Q: What is the target, and what is the starting design?

A: The target is a pyridoxamine 5'-phosphate oxidase family protein from Nocardioides, possibly one domain of it: MPTLTSMSSSECWQQLGERGVGRIGFDRGRGPRIHPVDYAVHDRRIYVRTSRDSELADFVAMFGDGALVSFEVDQVTDVTDGRWSVLIAARIDTPPTDGEEAALEQPTPTPSGHRGFLVRLSPVEVTGRRLVEVPRGVTSRSTGGSS

The starting design is a 94-residue minibinder: MKVIKKIKFNVKTKDGKDDAWIAARELDGKLKFGIKIGNENFIIYIDDYKKIVKNNKFKIKDLKEKLKEILEEKVTEEGLEEIVKVMNEILKEL

A model of the two together, with the target as the first chain:
Amino acid sequence: MPTLTSMSSSECWQQLGERGVGRIGFDRGRGPRIHPVDYAVHDRRIYVRTSRDSELADFVAMFGDGALVSFEVDQVTDVTDGRWSVLIAARIDTPPTDGEEAALEQPTPTPSGHRGFLVRLSPVEVTGRRLVEVPRGVTSRSTGGSS
Amino acid sequence: MKVIKKIKFNVKTKDGKDDAWIAARELDGKLKFGIKIGNENFIIYIDDYKKIVKNNKFKIKDLKEKLKEILEEKVTEEGLEEIVKVMNEILKEL
Repeated sequence: MPTLTSMSSSECWQQLGERGVGRIGFDRGRGPRIHPVDYAVHDRRIYVRTSRDSELADFVAMFGDGALVSFEVDQVTDVTDGRWSVLIAARIDTPPTDGEEAALEQPTPTPSGHRGFLVRLSPVEVTGRRLVEVPRGVTSRSTGGSS
Repeated sequence: MKVIKKIKFNVKTKDGKDDAWIAARELDGKLKFGIKIGNENFIIYIDDYKKIVKNNKFKIKDLKEKLKEILEEKVTEEGLEEIVKVMNEILKEL
């Protein structure tokens, strides 16, 4: 029977890795919007490149001086080593200079690939849950060892 | 790309009065307004805004249908007029 366990902050960051695909949630006045995004991690901040003309670019350009957003990454399908999800509450803004952009390893390009708008998420709260298979083979290992 | 920081005001809503602010973003001839009223965020898109602006300002009749589509259930007619006034203050900074 699978066991649901909490993940430490350190484990959450390990699962996010340096790059991946996640989901960002934000509310522009008509309920939550959720967009899949390619992300990069640097210094426990999350960076996303989106097109200049995206809803996310509009949101962060206008509301990004204190707005909280949600960021989620998971592995919940068909995985033998466990299923997990990480949820991050973060403040969203644009990085202050082109220097920070140049100092990053390149984030995954936007779907357009033309010209990026860089978004920074500064975490406020990091939580994670993991569902792990409990080994059932302990008794079986004992019987196997008798041969 | 130009981003104008918040201009704060009070707006007349259907439930009375609320704190609000408006910010704007201009990109490639598209002008976009972010409007916060209380805890709600609204974005209004105005394509080719230079074709709509007369004497360097918007008139409410030219924006009314678009504003009502987004804000009708939140603000009064007077609230819409207040919003257009602040939008025009932002135009001066573009």

All structures and binding effects described here are computed, not measured.

Q: How does the binder sit?

A: Its strands lie across a target helix and neighbouring loops. Binder I43 rests against target R28, D58, F59, M62 and F63, while binder W21 and N41 also meet F63. Binder R25 and K32 form salt bridges with target D58, and binder K6 with target D65. Binder L27 lies against target R52 and D53.

Q: The first candidate makes the binder substitutions D28->Y/F33->I/G34->F. How does it fare?

A: It underperforms badly in silico, with no reliable placement to show new contacts. The original residues only graze target R52, M62 or F63. A bulky ring replacing glycine might crowd the interface, but that is inference.

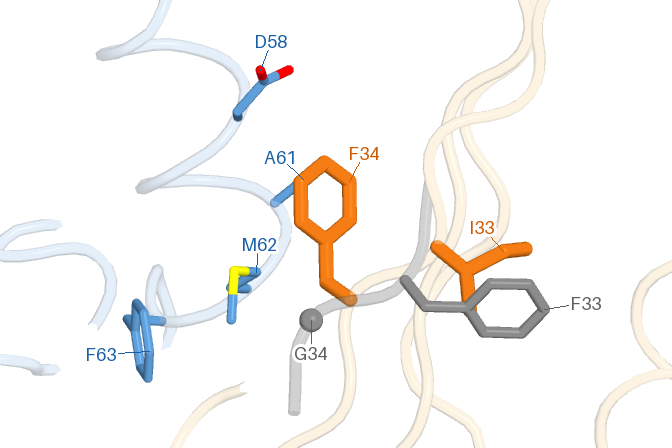
G34->F and F33->I near target M62 and F63, with old side chains gray, new ones orange and target residues blue. Throughout, dashed lines are the polar contacts of just the one model drawn; the text counts only contacts that most of the models share.

Q: With the starting design still the parent, what about R25->M/K32->Y/I35->N/I70->N?

A: Binding is predicted to be severely impaired. Both positive charges that pair with target D58 disappear, and methionine cannot reproduce binder R25's hydrogen bond to the target R52 backbone. These losses plausibly outweigh the peripheral changes.

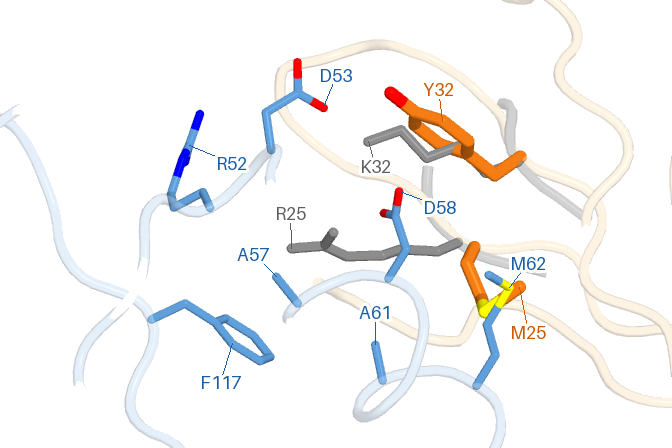
R25->M and K32->Y, overlaid on the parent's pose, near target R52, D58 and M62.

Q: And L27->I/K30->E/N41->D?

A: The model finds this far less likely to bind. Binder N41 makes a backbone hydrogen bond with target G29, which aspartate could keep in principle, but a charge may sit poorly against target F63. Isoleucine also reshapes the side chain facing target R52 and D53.

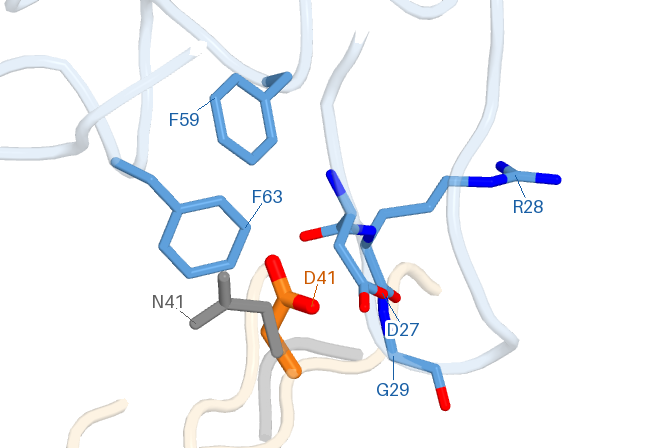
N41->D, overlaid on the parent's pose, near target G29 and F63.

Q: What comes of N41->S/I43->F/Y45->D/F58->Y?

A: It underperforms in silico, and its docking is uncertain. Phenylalanine may be too large for binder I43's niche, and aspartate probably cannot reach to replace binder Y45's hydrogen bonds with target R28 and D58.

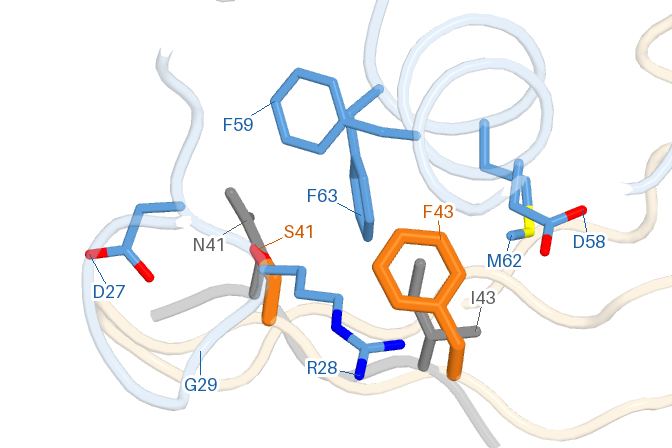
I43->F and N41->S, overlaid on the parent's pose, near target R28, F59 and F63.

Q: How does L27->K/K30->P/I43->V do?

A: It is predicted to impair binding greatly. Valine offers less surface to target F59, M62 and F63, and lysine puts a positive charge near target R52. Binder K30 has no lasting target contact, but proline could distort its strand.

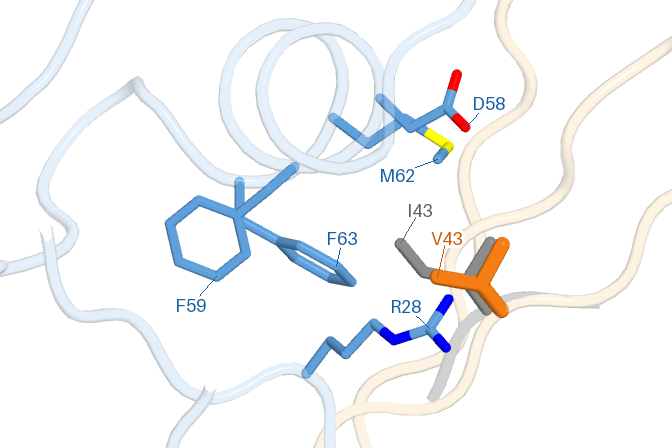
I43->V, overlaid on the parent's pose, near target F59, M62 and F63.

Q: What about N41->V/F42->A/I43->D/E69->D?

A: By the model, it is less likely to bind. Binder F42 and E69 only brush the target. A likelier cause is aspartate replacing binder I43, which would face oily side chains and the like charge of target D58.

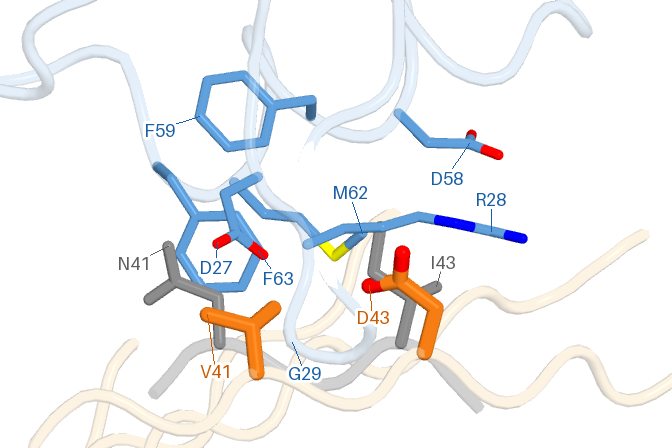
N41->V and I43->D, overlaid on the parent's pose, near target D58, F59 and F63.

Q: And A24->Y/L27->S/K32->N/I43->F?

A: This underperforms by a wide margin in silico. Asparagine cannot keep binder K32's salt bridge with target D58, and serine offers little of binder L27's packing surface. Phenylalanine at binder position 43 appears again, though its share of the loss is unknown.

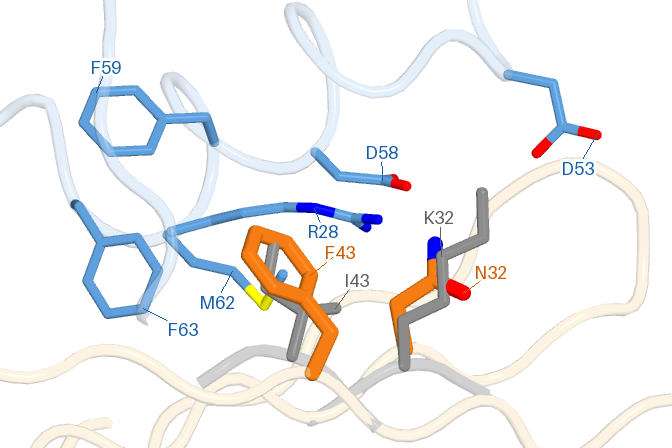
I43->F and K32->N, overlaid on the parent's pose, near target D58 and M62.

Q: What happens with K8->A/L27->K/K30->E?

A: Predicted binding is sharply impaired. Of these binder residues, only L27 holds steady contacts, with target R52 and D53. That suggests leucine's fit matters, although the charge changes elsewhere could contribute.

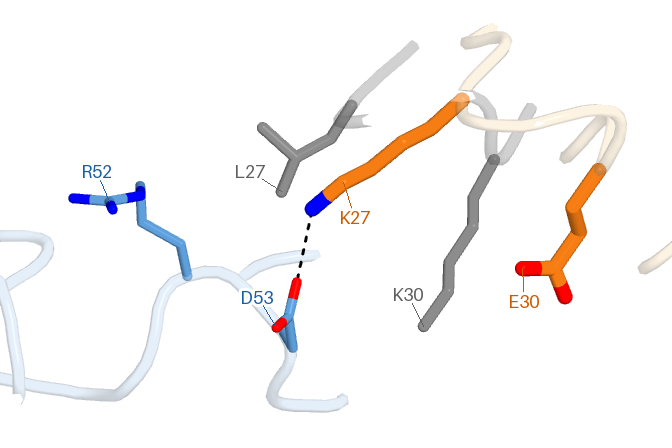
L27->K and K30->E near target R52 and D53.

Q: How about R25->A/K32->G/I43->R/I70->L?

A: It is much less likely to bind, by the model. Both salt-bridge partners of target D58 are stripped away. The new arginine might reach that acid, but would bring charge into the nonpolar patch that binder I43 covers.

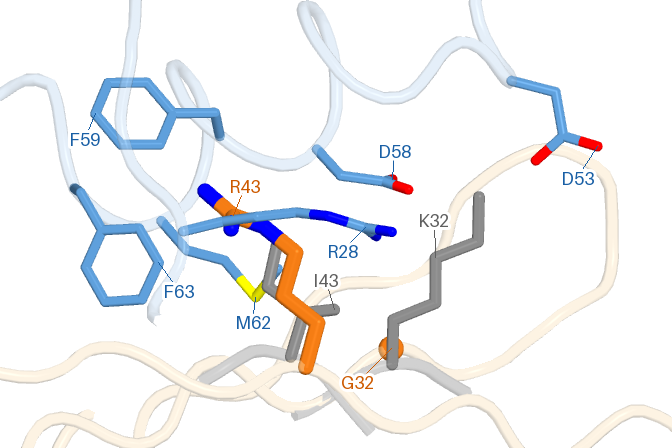
I43->R and K32->G, overlaid on the parent's pose, near target R28, D58 and F63.

Q: What does K32->V/I43->D/Y45->K do?

A: It heavily underperforms in silico, with no dependable bound arrangement. Target D58 loses its partner, binder K32, and would have another acid nearby. Lysine replacing binder Y45 could also repel target R28.

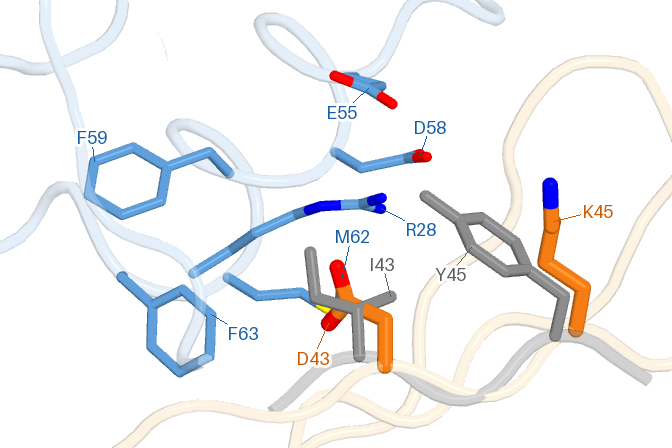
I43->D and Y45->K, overlaid on the parent's pose, near target R28 and D58.

Q: And K6->R/D28->N/G34->S?

A: The prediction is for greatly impaired binding. Arginine could in principle keep binder K6's salt bridge to target D65, and the other positions scarcely meet the target, so the contacts leave this unexplained. Both substitutions tried at binder G34 accompany large losses, hinting at little room there.

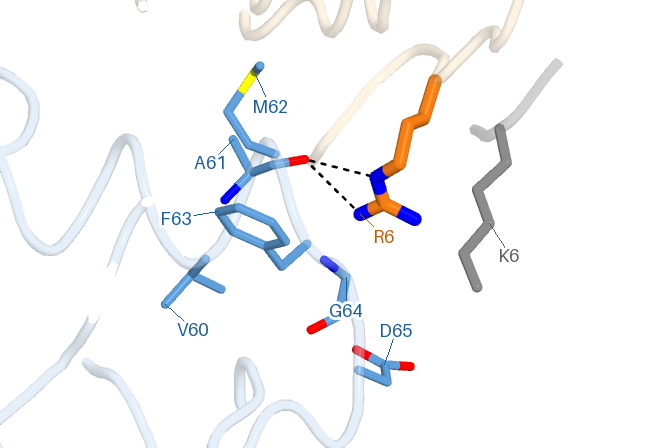
K6->R near target D65.

Q: What about W21->S/R25->E/F33->R/F42->Y?

A: The model makes it far less likely to bind. Reversing binder R25's charge would turn attraction to target D58 into repulsion. Binder W21's ring also leaves target F63, and arginine replacing binder F33 may unsettle the fold.

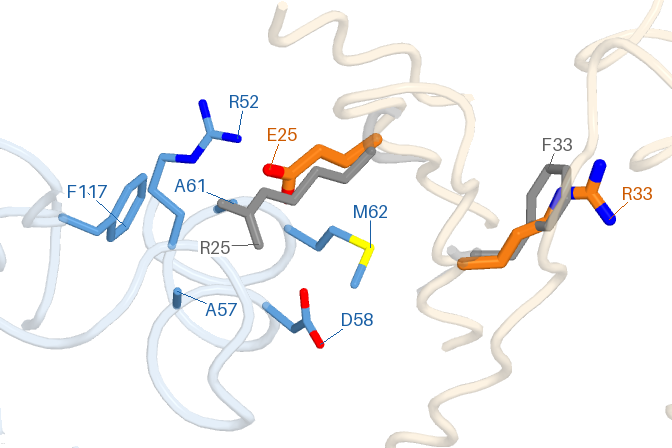
R25->E and F33->R, overlaid on the parent's pose, near target D58 and M62.

Q: How does E40->K/N41->Y/K66->D fare?

A: It outperforms the parent in silico and takes its place. Binder Y41 keeps the backbone hydrogen bond to target G29 and the contact with F63, and now also reaches target F59 and A67. Binder R25 additionally nestles against target D58. The other substitutions make no steady contact, so the ring's broader coverage is the likeliest explanation, though it is not tested alone.

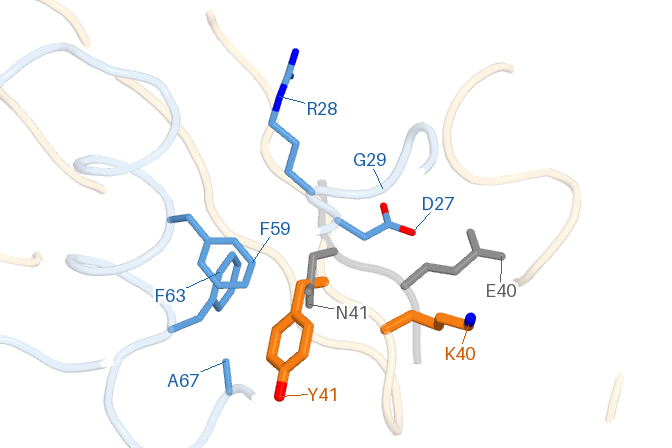
N41->Y and E40->K near target G29, F59, F63 and A67.

Q: On that parent, what about K12->E/W21->Q/V53->K/L67->D?

A: This is predicted to improve binding, and it becomes the parent. Binder D67 forms a salt bridge with target R30 where leucine had no stable contact, and binder V3 now meets target A61. Binder Q21 gives up tryptophan's packing on target F63 and only skims M62 and D65. Binder positions 12 and 53 stay clear of the interface. The new charge pair may compensate for the lost ring.

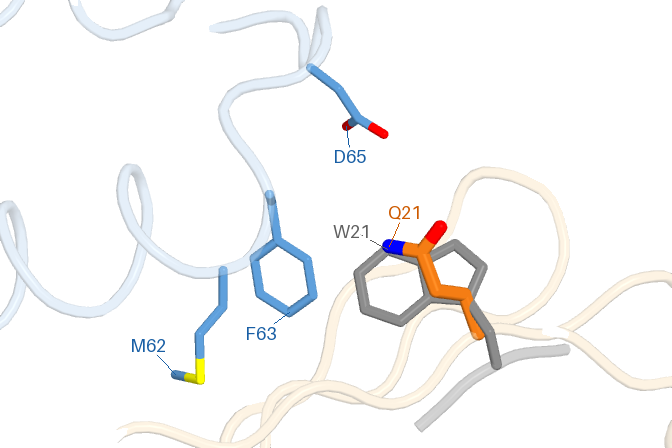
W21->Q near target M62, F63 and D65.

Q: And I4->S/D28->N/Y45->E?

A: It is more likely to bind, by the model, and these substitutions are carried forward too. In the parent, binder Y45 only grazes target R28, E55 and D58. None of the new residues makes a steady contact, and binder V3 loses target A61, so the contacts do not explain the gain. D28->N also occurs in an earlier losing candidate, a reminder that a group's outcome is no verdict on each member.

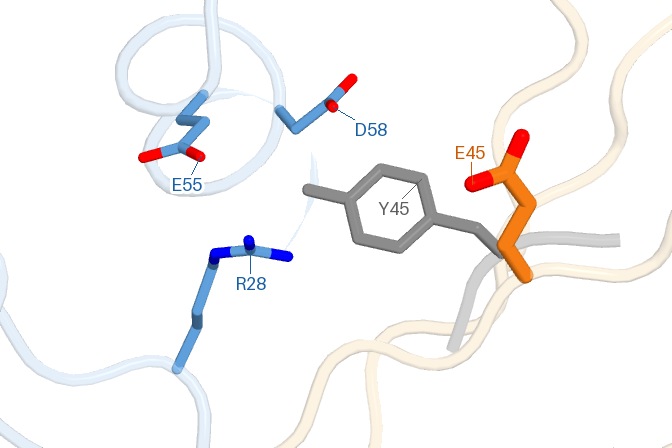
Y45->E near target R28, E55 and D58.

Q: What comes of M1->I/R25->E/K32->R/I43->E?

A: It drastically underperforms in silico, with no trustworthy placement, so the parent stays. Glutamates replace binder R25 and I43, both of which touch target D58. Repulsion and lost nonpolar packing are plausible causes, even with arginine preserving the charge at binder position 32.

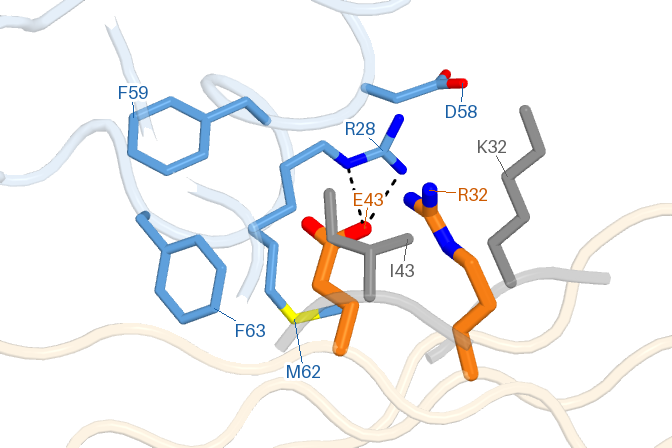
I43->E and K32->R near target R28, D58 and F63.

Q: Which design is best overall?

A: The one carrying I4->S/K12->E/W21->Q/D28->N/E40->K/N41->Y/Y45->E/V53->K/K66->D/L67->D. It is predicted to bind far better than the start, with a confidently modelled interface.

Its sequence is: MKVSKKIKFNVETKDGKDDAQIAARELNGKLKFGIKIGNKYFIIEIDDYKKIKKNNKFKIKDLKEDDKEILEEKVTEEGLEEIVKVMNEILKEL

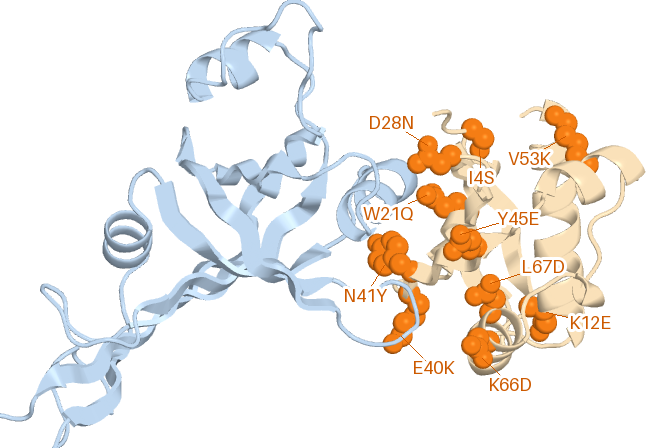
The final complex, with the target pale blue, the binder pale orange and side chains that differ from the start as orange spheres.

Q: What does this target want from a binder?

A: The predictions favor nonpolar cover for target F59, M62 and F63, supplied by isoleucine at binder position 43 and tyrosine at 41, whose backbones hydrogen-bond to target R28 and G29 respectively. Binder K36 adds packing against target F63, and binder F42 and I70 against target G29.

Around that core they favor complementary charges: binder R25 and K32 for target D58, binder K6 for target D65, and binder D67 for target R30. Leucine suits binder position 27, against target R52 and D53, while the aromatic rings at binder positions 21 and 45 appear dispensable.

They disfavor charging or resizing binder I43, removing the positive charges near target D58, and replacing binder L27 or G34. Since every candidate combines substitutions, each of these preferences remains an inference.